Target, a bacterial 4Fe-4S ferredoxin-type domain-containing protein: MLVIYQKWCKACGICYDLCPQGTLAADEEGKVYITYPETCTGCKICELHCPDFAILVIGEPRKAPKAVEKQGKINQGS

Starting antibody Fv: VH: EVQLQQSGPGLVKPSQTLSLTCAISGDSVNGSIAIWNWIRQSPSRGLEWLGRTFYYRKWYNDYAVSVKSRITINPDTSKNQFSLQLNSVTPEDTAVYYCARITRSLPDDGGVELSSVWGQGTMVTVSS VL: QAVVTQPASVSGSPGQSITISCTGTSSDDVDIDLISWYQQHPGKAPKLIIYEATKRASGISYRFSGSKSGNTASLTISGLQAEDEANYYCSSINGSWSFGGGTKVTVL

Modelled complex:
Amino acid sequence: MLVIYQKWCKACGICYDLCPQGTLAADEEGKVYITYPETCTGCKICELHCPDFAILVIGEPRKAPKAVEKQGKINQGS
Amino acid sequence: EVQLQQSGPGLVKPSQTLSLTCAISGDSVNGSIAIWNWIRQSPSRGLEWLGRTFYYRKWYNDYAVSVKSRITINPDTSKNQFSLQLNSVTPEDTAVYYCARITRSLPDDGGVELSSVWGQGTMVTVSS
Amino acid sequence: QAVVTQPASVSGSPGQSITISCTGTSSDDVDIDLISWYQQHPGKAPKLIIYEATKRASGISYRFSGSKSGNTASLTISGLQAEDEANYYCSSINGSWSFGGGTKVTVL
């Protein structure tokens, strides 16, 4: 489970740049939000690299879900 | 093992610039997940975070509101150190100054581990 | 830095347990789940003992434990020893790194 403390986020973009599953994205202000929660594997990369301590990953890591169909995802952007 | 060694003068005159350096051994200042901080401690203010620098594709700096107009923190990759400059000091800037490395890692149990490594401290007195 | 508050002092006898509280001044400004505890002996830098409210830092004795309830984190030192006499600080590092006022622990 991902917990996001947007109040503390300073929009550096490191977390969504690093997320290997595309789980995280930028809002209009560049702050992190969860766009595809089901793709999170619990790898903790975002937590490790958030300089503001604005992300907490709870639970054990799990396998990546089956890839979503590329046509829809690519056209909507990431 | 990471160690931080501080240096700089212990006496600074009012209105001058306080300059301190923190040398790093056992890690690189542009390491991927380390955050490099300056903190000070005085009897009247206690422990007070001043600011930080860290590297991800470029350098980032964040400073405490209370000192934002007067502070600069600079990394130096060639010397593997980072510095503090505080301009226009007054006697209220008298304190013990610390540098500190905050980092996180993934031990085998899948939890995130926090590490906090501090320099030895530098007493700085601002006086005429 | 009134983000968190601590008692000024706590005392106990050798072998007893003591508890130090750390209370957030507002739940909007502090997440108690992310509180750290530092120990500082005179003339030395602070040393991390607890992070994320309950996790022991590497190399820290099991006599130190952290807990949380509501908007309060607590540090408990069991089997109190003379070397535990020090100042103890809780801190919140999310957003901006802040420290409580510190608690002087006296071993009687």

The site combines helical residues K7, W8, I14, D17, L18, E47, L48 and H49 with loop residues Y5, K10, C12, C43, K44 and C50 to F53. Target residues carry no prefix, while H: and L: mark the antibody's heavy and light chains, each numbered sequentially. Every structure and binding effect described here is computed, not measured. Each step is made on the running best and compared with it.

## Step 1: H:L106F

H:L106, in CDR-H3, packs against K44 and L48. Phenylalanine here is predicted to weaken binding, and the leucine stays. The model cannot place the variant reliably, but a rigid ring may be too bulky for this spot.

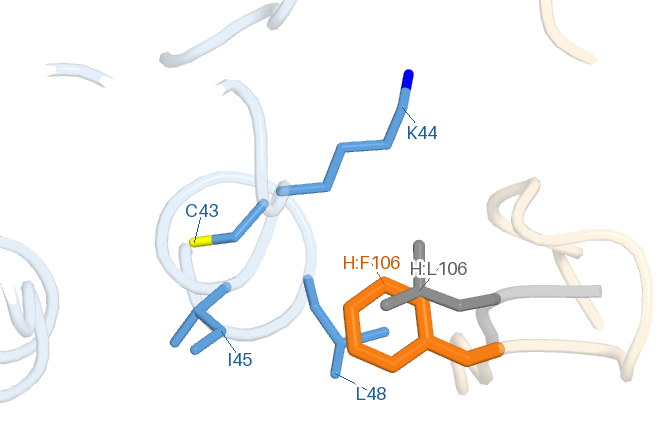
H:L106F beside C43, K44, I45 and L48, with the old side chain gray, the new one orange and target residues blue. Throughout, dashed lines are the polar contacts of just the one model drawn; the text follows the consensus of the predictions, so the two can differ.

## Step 2: H:L114W

H:L114, also in CDR-H3, rests on F53. Tryptophan is predicted to be harmless, without improving on the running best. It touches the same residue, so the extra bulk apparently finds room but no new partner.

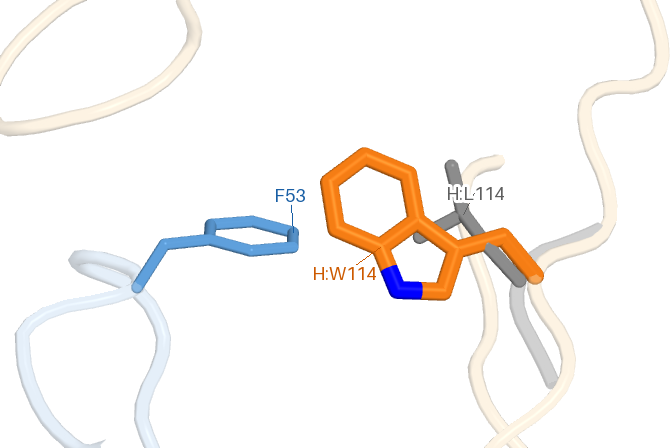
H:L114W next to F53.

## Step 3: L:G95Y

The backbone of L:G95, in CDR-L3, hydrogen-bonds to K10 and to the backbone of D52. The tyrosine variant is less likely to bind, by the model, and is dropped. Its position on the target is uncertain; such a close backbone approach may need glycine's small size or flexibility.

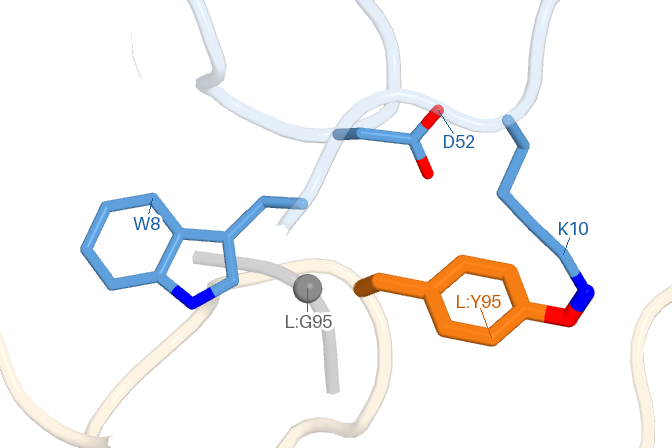
L:G95Y with W8, K10 and D52.

## Step 4: H:V112I

H:V112, in CDR-H3, lies against K44, E47 and L48. Isoleucine gives a predicted gain and enters the running best. Its partners are the same, and the added carbon probably fits more snugly against L48 and the aliphatic parts of the two charged residues.

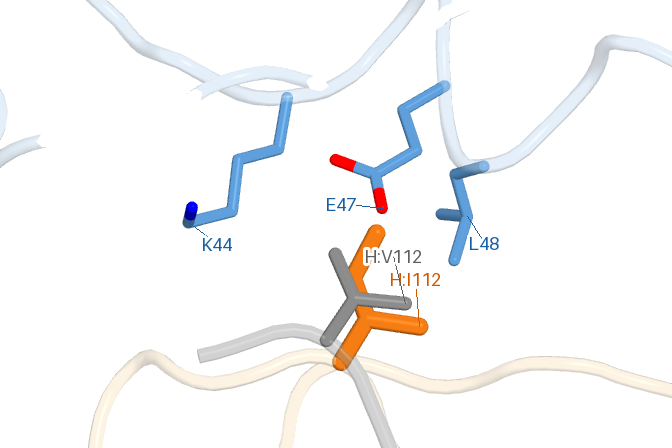
H:V112I against K44, E47 and L48.

## Step 5: H:R52K/H:Y56R/H:I112K/L:G95V

In CDR-H2, H:R52 forms a salt bridge with D52, packs on P51 and hydrogen-bonds to its backbone, and lies near the like-charged K10. H:Y56 covers I14, D17 and L18 and hydrogen-bonds to D17. H:I112 and L:G95 make the contacts described above.

Predicted binding is much weaker, and the set is discarded. No dependable complex emerges. Putting charges on two packing positions and replacing the glycine are all plausible causes.

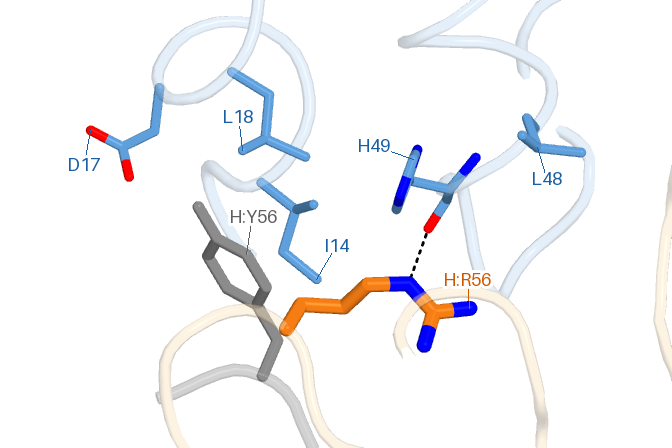
H:Y56R among I14, D17, L18, L48 and H49.

## Step 6: H:Y60A/H:L114F

H:Y60, in CDR-H2, touches C12, and H:L114 touches F53. The pair leaves predicted binding about level and is not kept. H:A60 loses its contact, H:F114 stays on F53, and salt bridges appear from H:D62 to K10 and from L:D29 to K7. Either the tyrosine contributes little or these changes offset its loss.

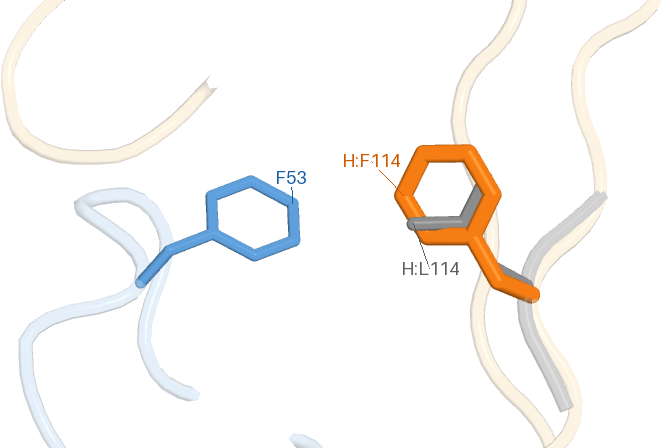
H:L114F beside F53.

## Step 7: H:Y60W

This step enlarges the ring that touches C12. The model sees no real difference in binding, so tyrosine remains. Tryptophan still meets C12, while L:D29 gains a salt bridge with K7 and H:Y56 loses L18. More aromatic surface here seems to add little.

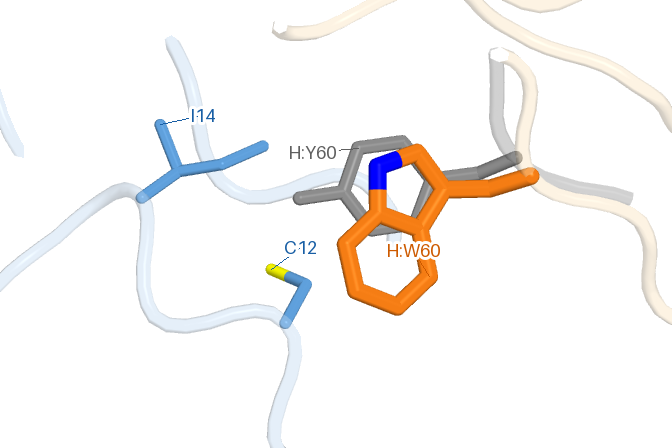
H:Y60W near C12 and I14.

## Step 8: H:R104P/L:I93L

H:R104, in CDR-H3, hydrogen-bonds to the backbones of E47 and C50 and packs on L48 and F53. L:I93, in CDR-L3, also packs on F53. The result is a large predicted loss, and neither substitution is kept. The binding geometry is unresolved. Proline cannot donate those hydrogen bonds, though the light-chain change may share the blame.

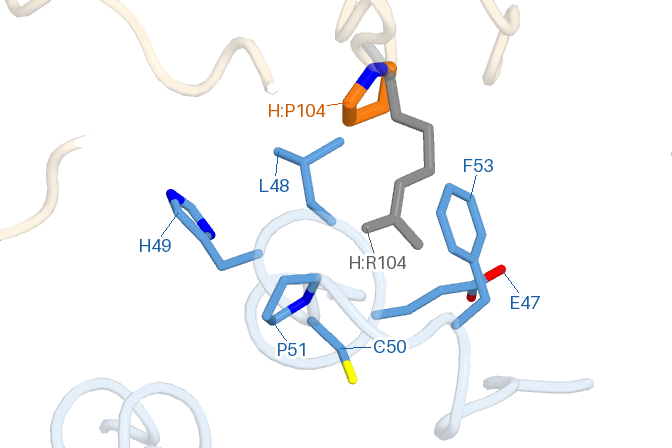
H:R104P laid onto the earlier design's pose, with E47 to P51 and F53.

## Step 9: H:R57S/H:R104K/H:D108S/L:I93L

H:R57, in CDR-H2, forms a salt bridge with D17, while H:D108, in CDR-H3, has no lasting target contact. H:R104 and L:I93 both flank F53. This variant is far less likely to bind, by the model, and is set aside. It has no trustworthy placement. Serine cannot form the D17 salt bridge, but that is only one candidate cause among four substitutions.

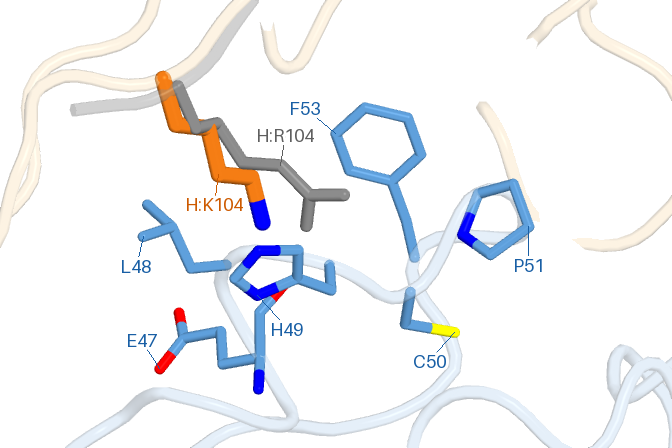
H:R104K superimposed on the earlier design's pose, near E47 to P51 and F53.

## Step 10: H:Y56A/H:R104M

H:Y56 spans I14, D17 and L18, and H:R104 reaches the backbones of E47 and C50. The pair is predicted to be very harmful and is rejected. The model settles on no clear complex, perhaps because both substitutions remove hydrogen-bond donors and alanine also gives up a broad packing surface.

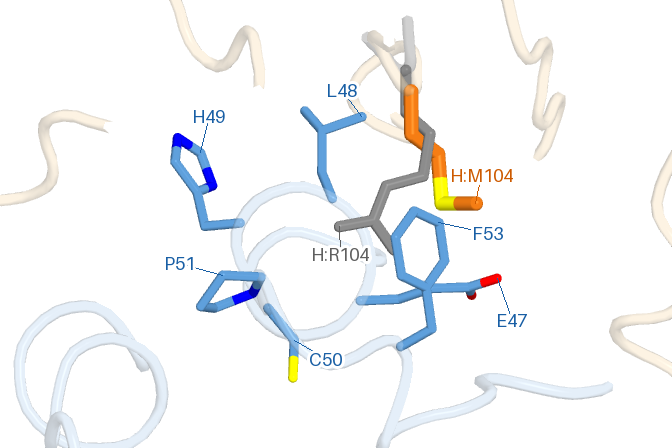
H:R104M placed in the earlier design's pose, beside E47 to P51 and F53.

## Step 11: H:R104F/L:I93L

These two neighbours of F53 now become phenylalanine and leucine. Predicted binding is much weaker, so the running best stands. Again the docking is uncertain. Phenylalanine has no donor for the E47 and C50 backbones, but L:I93L is present too, as in steps 8 and 9, and its share is unknown.

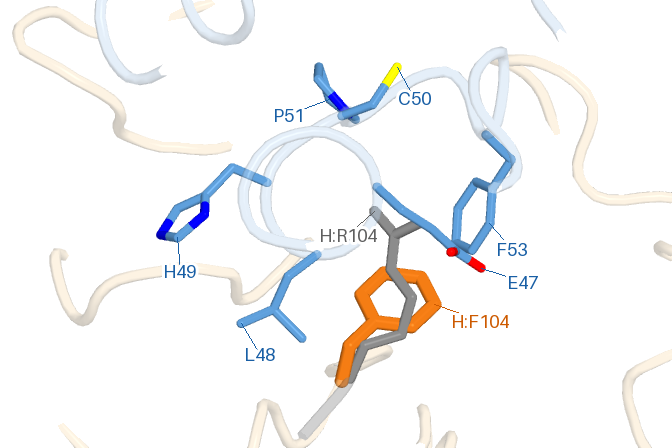
H:R104F overlaid on the earlier design's pose, with E47 to P51 and F53.

## Step 12: H:R104K/H:D108R

H:R104 bonds to the target backbone and packs on L48 and F53, while H:D108 has no stable partner. Together the substitutions are predicted to strengthen binding, and both join the running best.

H:K104 keeps all of arginine's contacts, consistent with a need for a long, positively charged donor. H:R108 makes no persistent contact, so the contacts do not explain the gain. Lysine's acceptance here suggests that it was not the sole cause of the loss in step 9.

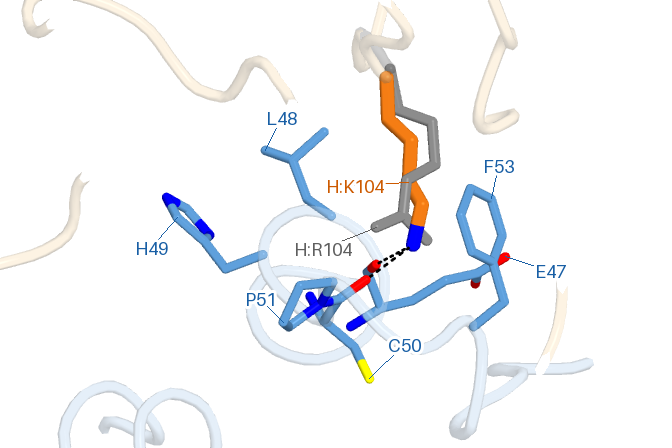
H:R104K with E47 to P51 and F53.

## Step 13: H:R57G/H:L106F/H:I112Y/L:N94D

H:R57 pairs with D17, H:L106 and H:I112 share the K44 and L48 surface, and L:N94, in CDR-L3, touches W8. A large predicted loss follows, and nothing is carried forward. The variant cannot be positioned with confidence. H:L106F was unfavorable alone, and a second ring nearby or the missing salt bridge may add to the cost.

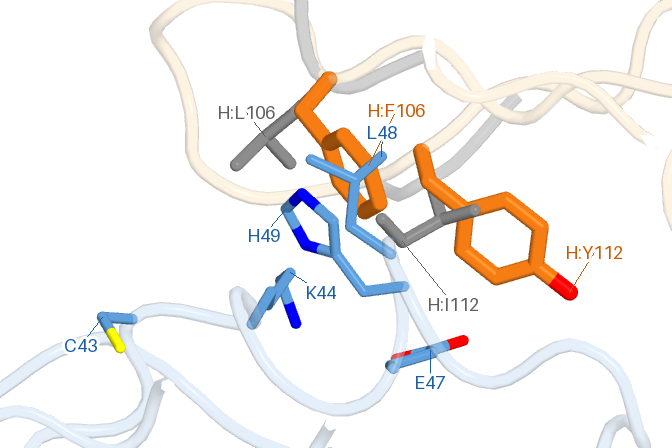
H:L106F and H:I112Y laid onto the earlier design's pose, by C43, K44, E47, L48 and H49.

## Step 14: H:F54W/H:Y60R/H:P107G/L:D29S

In CDR-H2, H:F54 packs on P51 and H:Y60 on C12. H:P107, in CDR-H3, has no regular contact, and L:D29, in CDR-L1, only grazes K7 and W8. The set is predicted to be helpful and becomes the running best.

H:W54 reaches I14 as well as P51, and H:R60 packs on I14 and hydrogen-bonds to the C12 backbone. H:G107 remains without a partner, and L:S29 brushes K7. K10 exchanges its hydrogen bond to L:G95 for one to L:S96, and gains packing and a salt bridge with H:D62. Fuller coverage of I14 and K10 may explain the gain, but no single substitution can be credited.

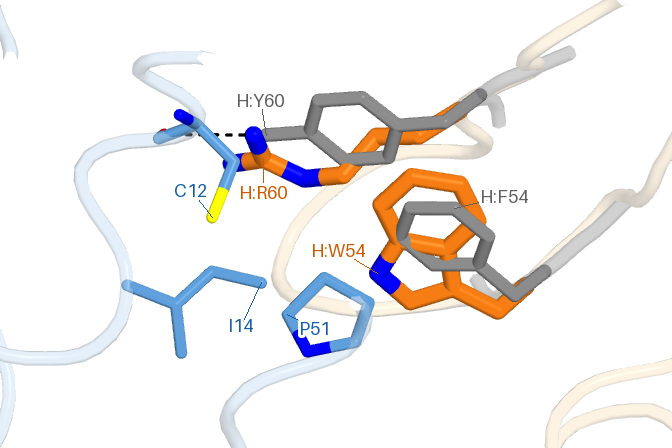
H:Y60R and H:F54W around C12, I14 and P51.

## Step 15: H:R52E/H:Y56F/H:L106A/L:S96T

H:R52 engages P51 and D52, H:Y56 hydrogen-bonds to D17, H:L106 packs on K44, and L:S96, in CDR-L3, hydrogen-bonds to K10. By the model, the variant is much less likely to bind, and it is abandoned. No reliable arrangement is found. Glutamate may be repelled by D52, phenylalanine lacks the hydroxyl for D17, and alanine shortens a packing side chain, but these effects cannot be separated.

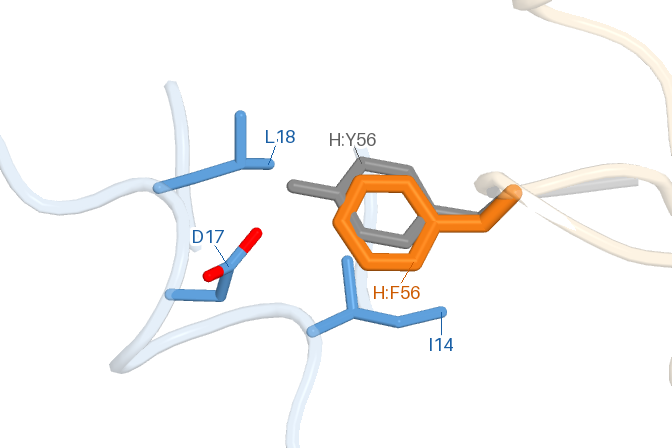
H:Y56F superimposed on the earlier design's pose, beside I14, D17 and L18.

## Step 16: H:I35L

H:I35, in CDR-H1, packs on P51 in the running best. With leucine, predicted binding is stronger, and the substitution is adopted. H:L35 touches both P51 and F53, suggesting that branching farther from the backbone suits this hydrophobic patch. Meanwhile H:R52 loses its P51 packing and D52 salt bridge, but also its unfavorable closeness to K10.

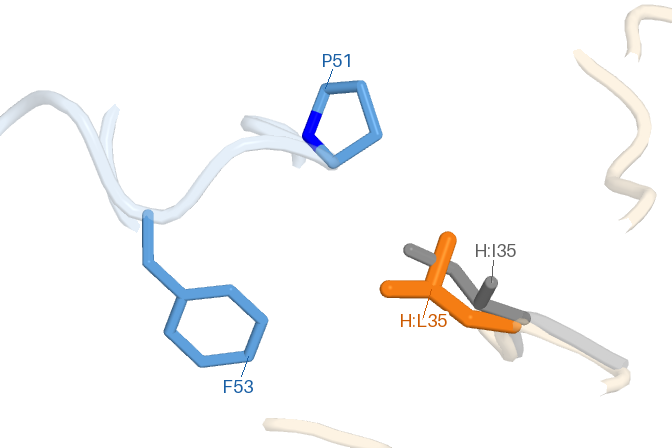
H:I35L against P51 and F53.

## Step 17: L:D31F

L:D31, in CDR-L1, packs on Y5 and hydrogen-bonds to it. Phenylalanine is predicted to be neutral and is not taken up. The ring finds no consistent contact, which suggests that the Y5 interaction contributes little.

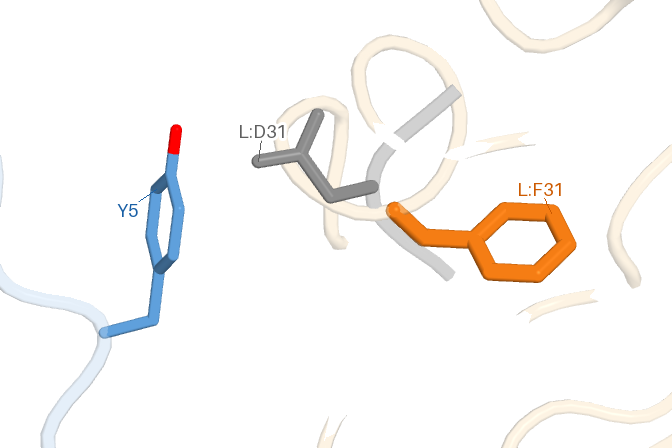
L:D31F near Y5.

## Step 18: H:I33V/H:R57K

H:I33, in CDR-H1, touches H49, and H:R57 pairs with D17. Predicted binding is essentially unchanged, so the running best is retained. Valine still meets H49 and lysine keeps the salt bridge, while L:D31 shifts its packing from Y5 to W8. Both positions appear to accept conservative changes.

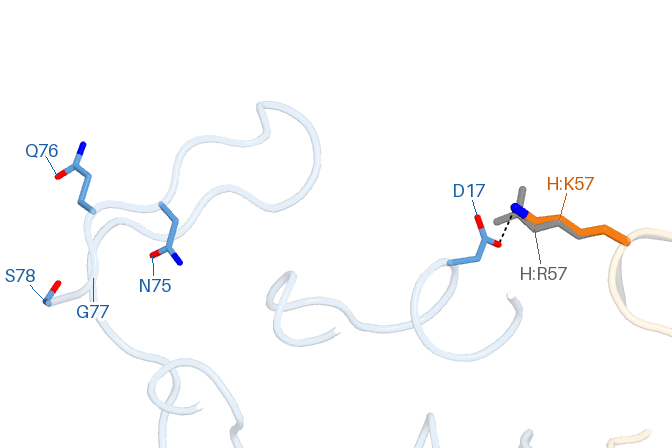
H:R57K with D17 and N75 to S78.

## What the predictions favor

The best design comes from step 16 and carries H:I35L/H:F54W/H:Y60R/H:R104K/H:P107G/H:D108R/H:V112I/L:D29S. Its interface is modelled with confidence, and its predicted binding is much stronger than that of the starting Fv.

Final sequence: VH: EVQLQQSGPGLVKPSQTLSLTCAISGDSVNGSIALWNWIRQSPSRGLEWLGRTWYYRKWRNDYAVSVKSRITINPDTSKNQFSLQLNSVTPEDTAVYYCARITKSLGRDGGIELSSVWGQGTMVTVSS VL: QAVVTQPASVSGSPGQSITISCTGTSSDSVDIDLISWYQQHPGKAPKLIIYEATKRASGISYRFSGSKSGNTASLTISGLQAEDEANYYCSSINGSWSFGGGTKVTVL

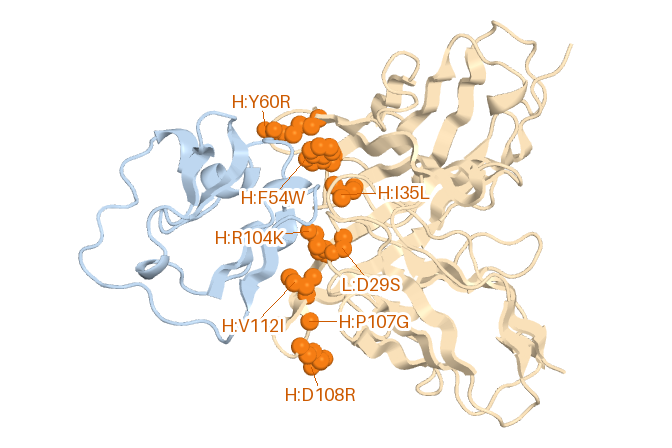
The final complex, with the target pale blue, the binder pale orange and side chains that differ from the start as orange spheres.

The predictions favor aliphatic packing on two patches: H:L35 against P51 and F53, and H:L106 and H:I112 against K44 and L48. Between them, the E47 and C50 backbones appear to want lysine or arginine at H:104, although that position was never changed alone.

Around C12, I14 and D17, the favored combination is tryptophan at H:54, tyrosine at H:56, a positive charge at H:57 and arginine at H:60. At K10 and D52, it is glycine at L:95, with H:D62 and L:S96 as partners for K10. Larger rings at H:114 or L:31 bring no predicted benefit.

The clearest things to avoid are phenylalanine at H:106 and tyrosine at L:95. On weaker evidence from combined substitutions, the predictions also disfavor removing the donor at H:104 or the charge at H:57, and replacing H:R52, H:Y56 or L:I93.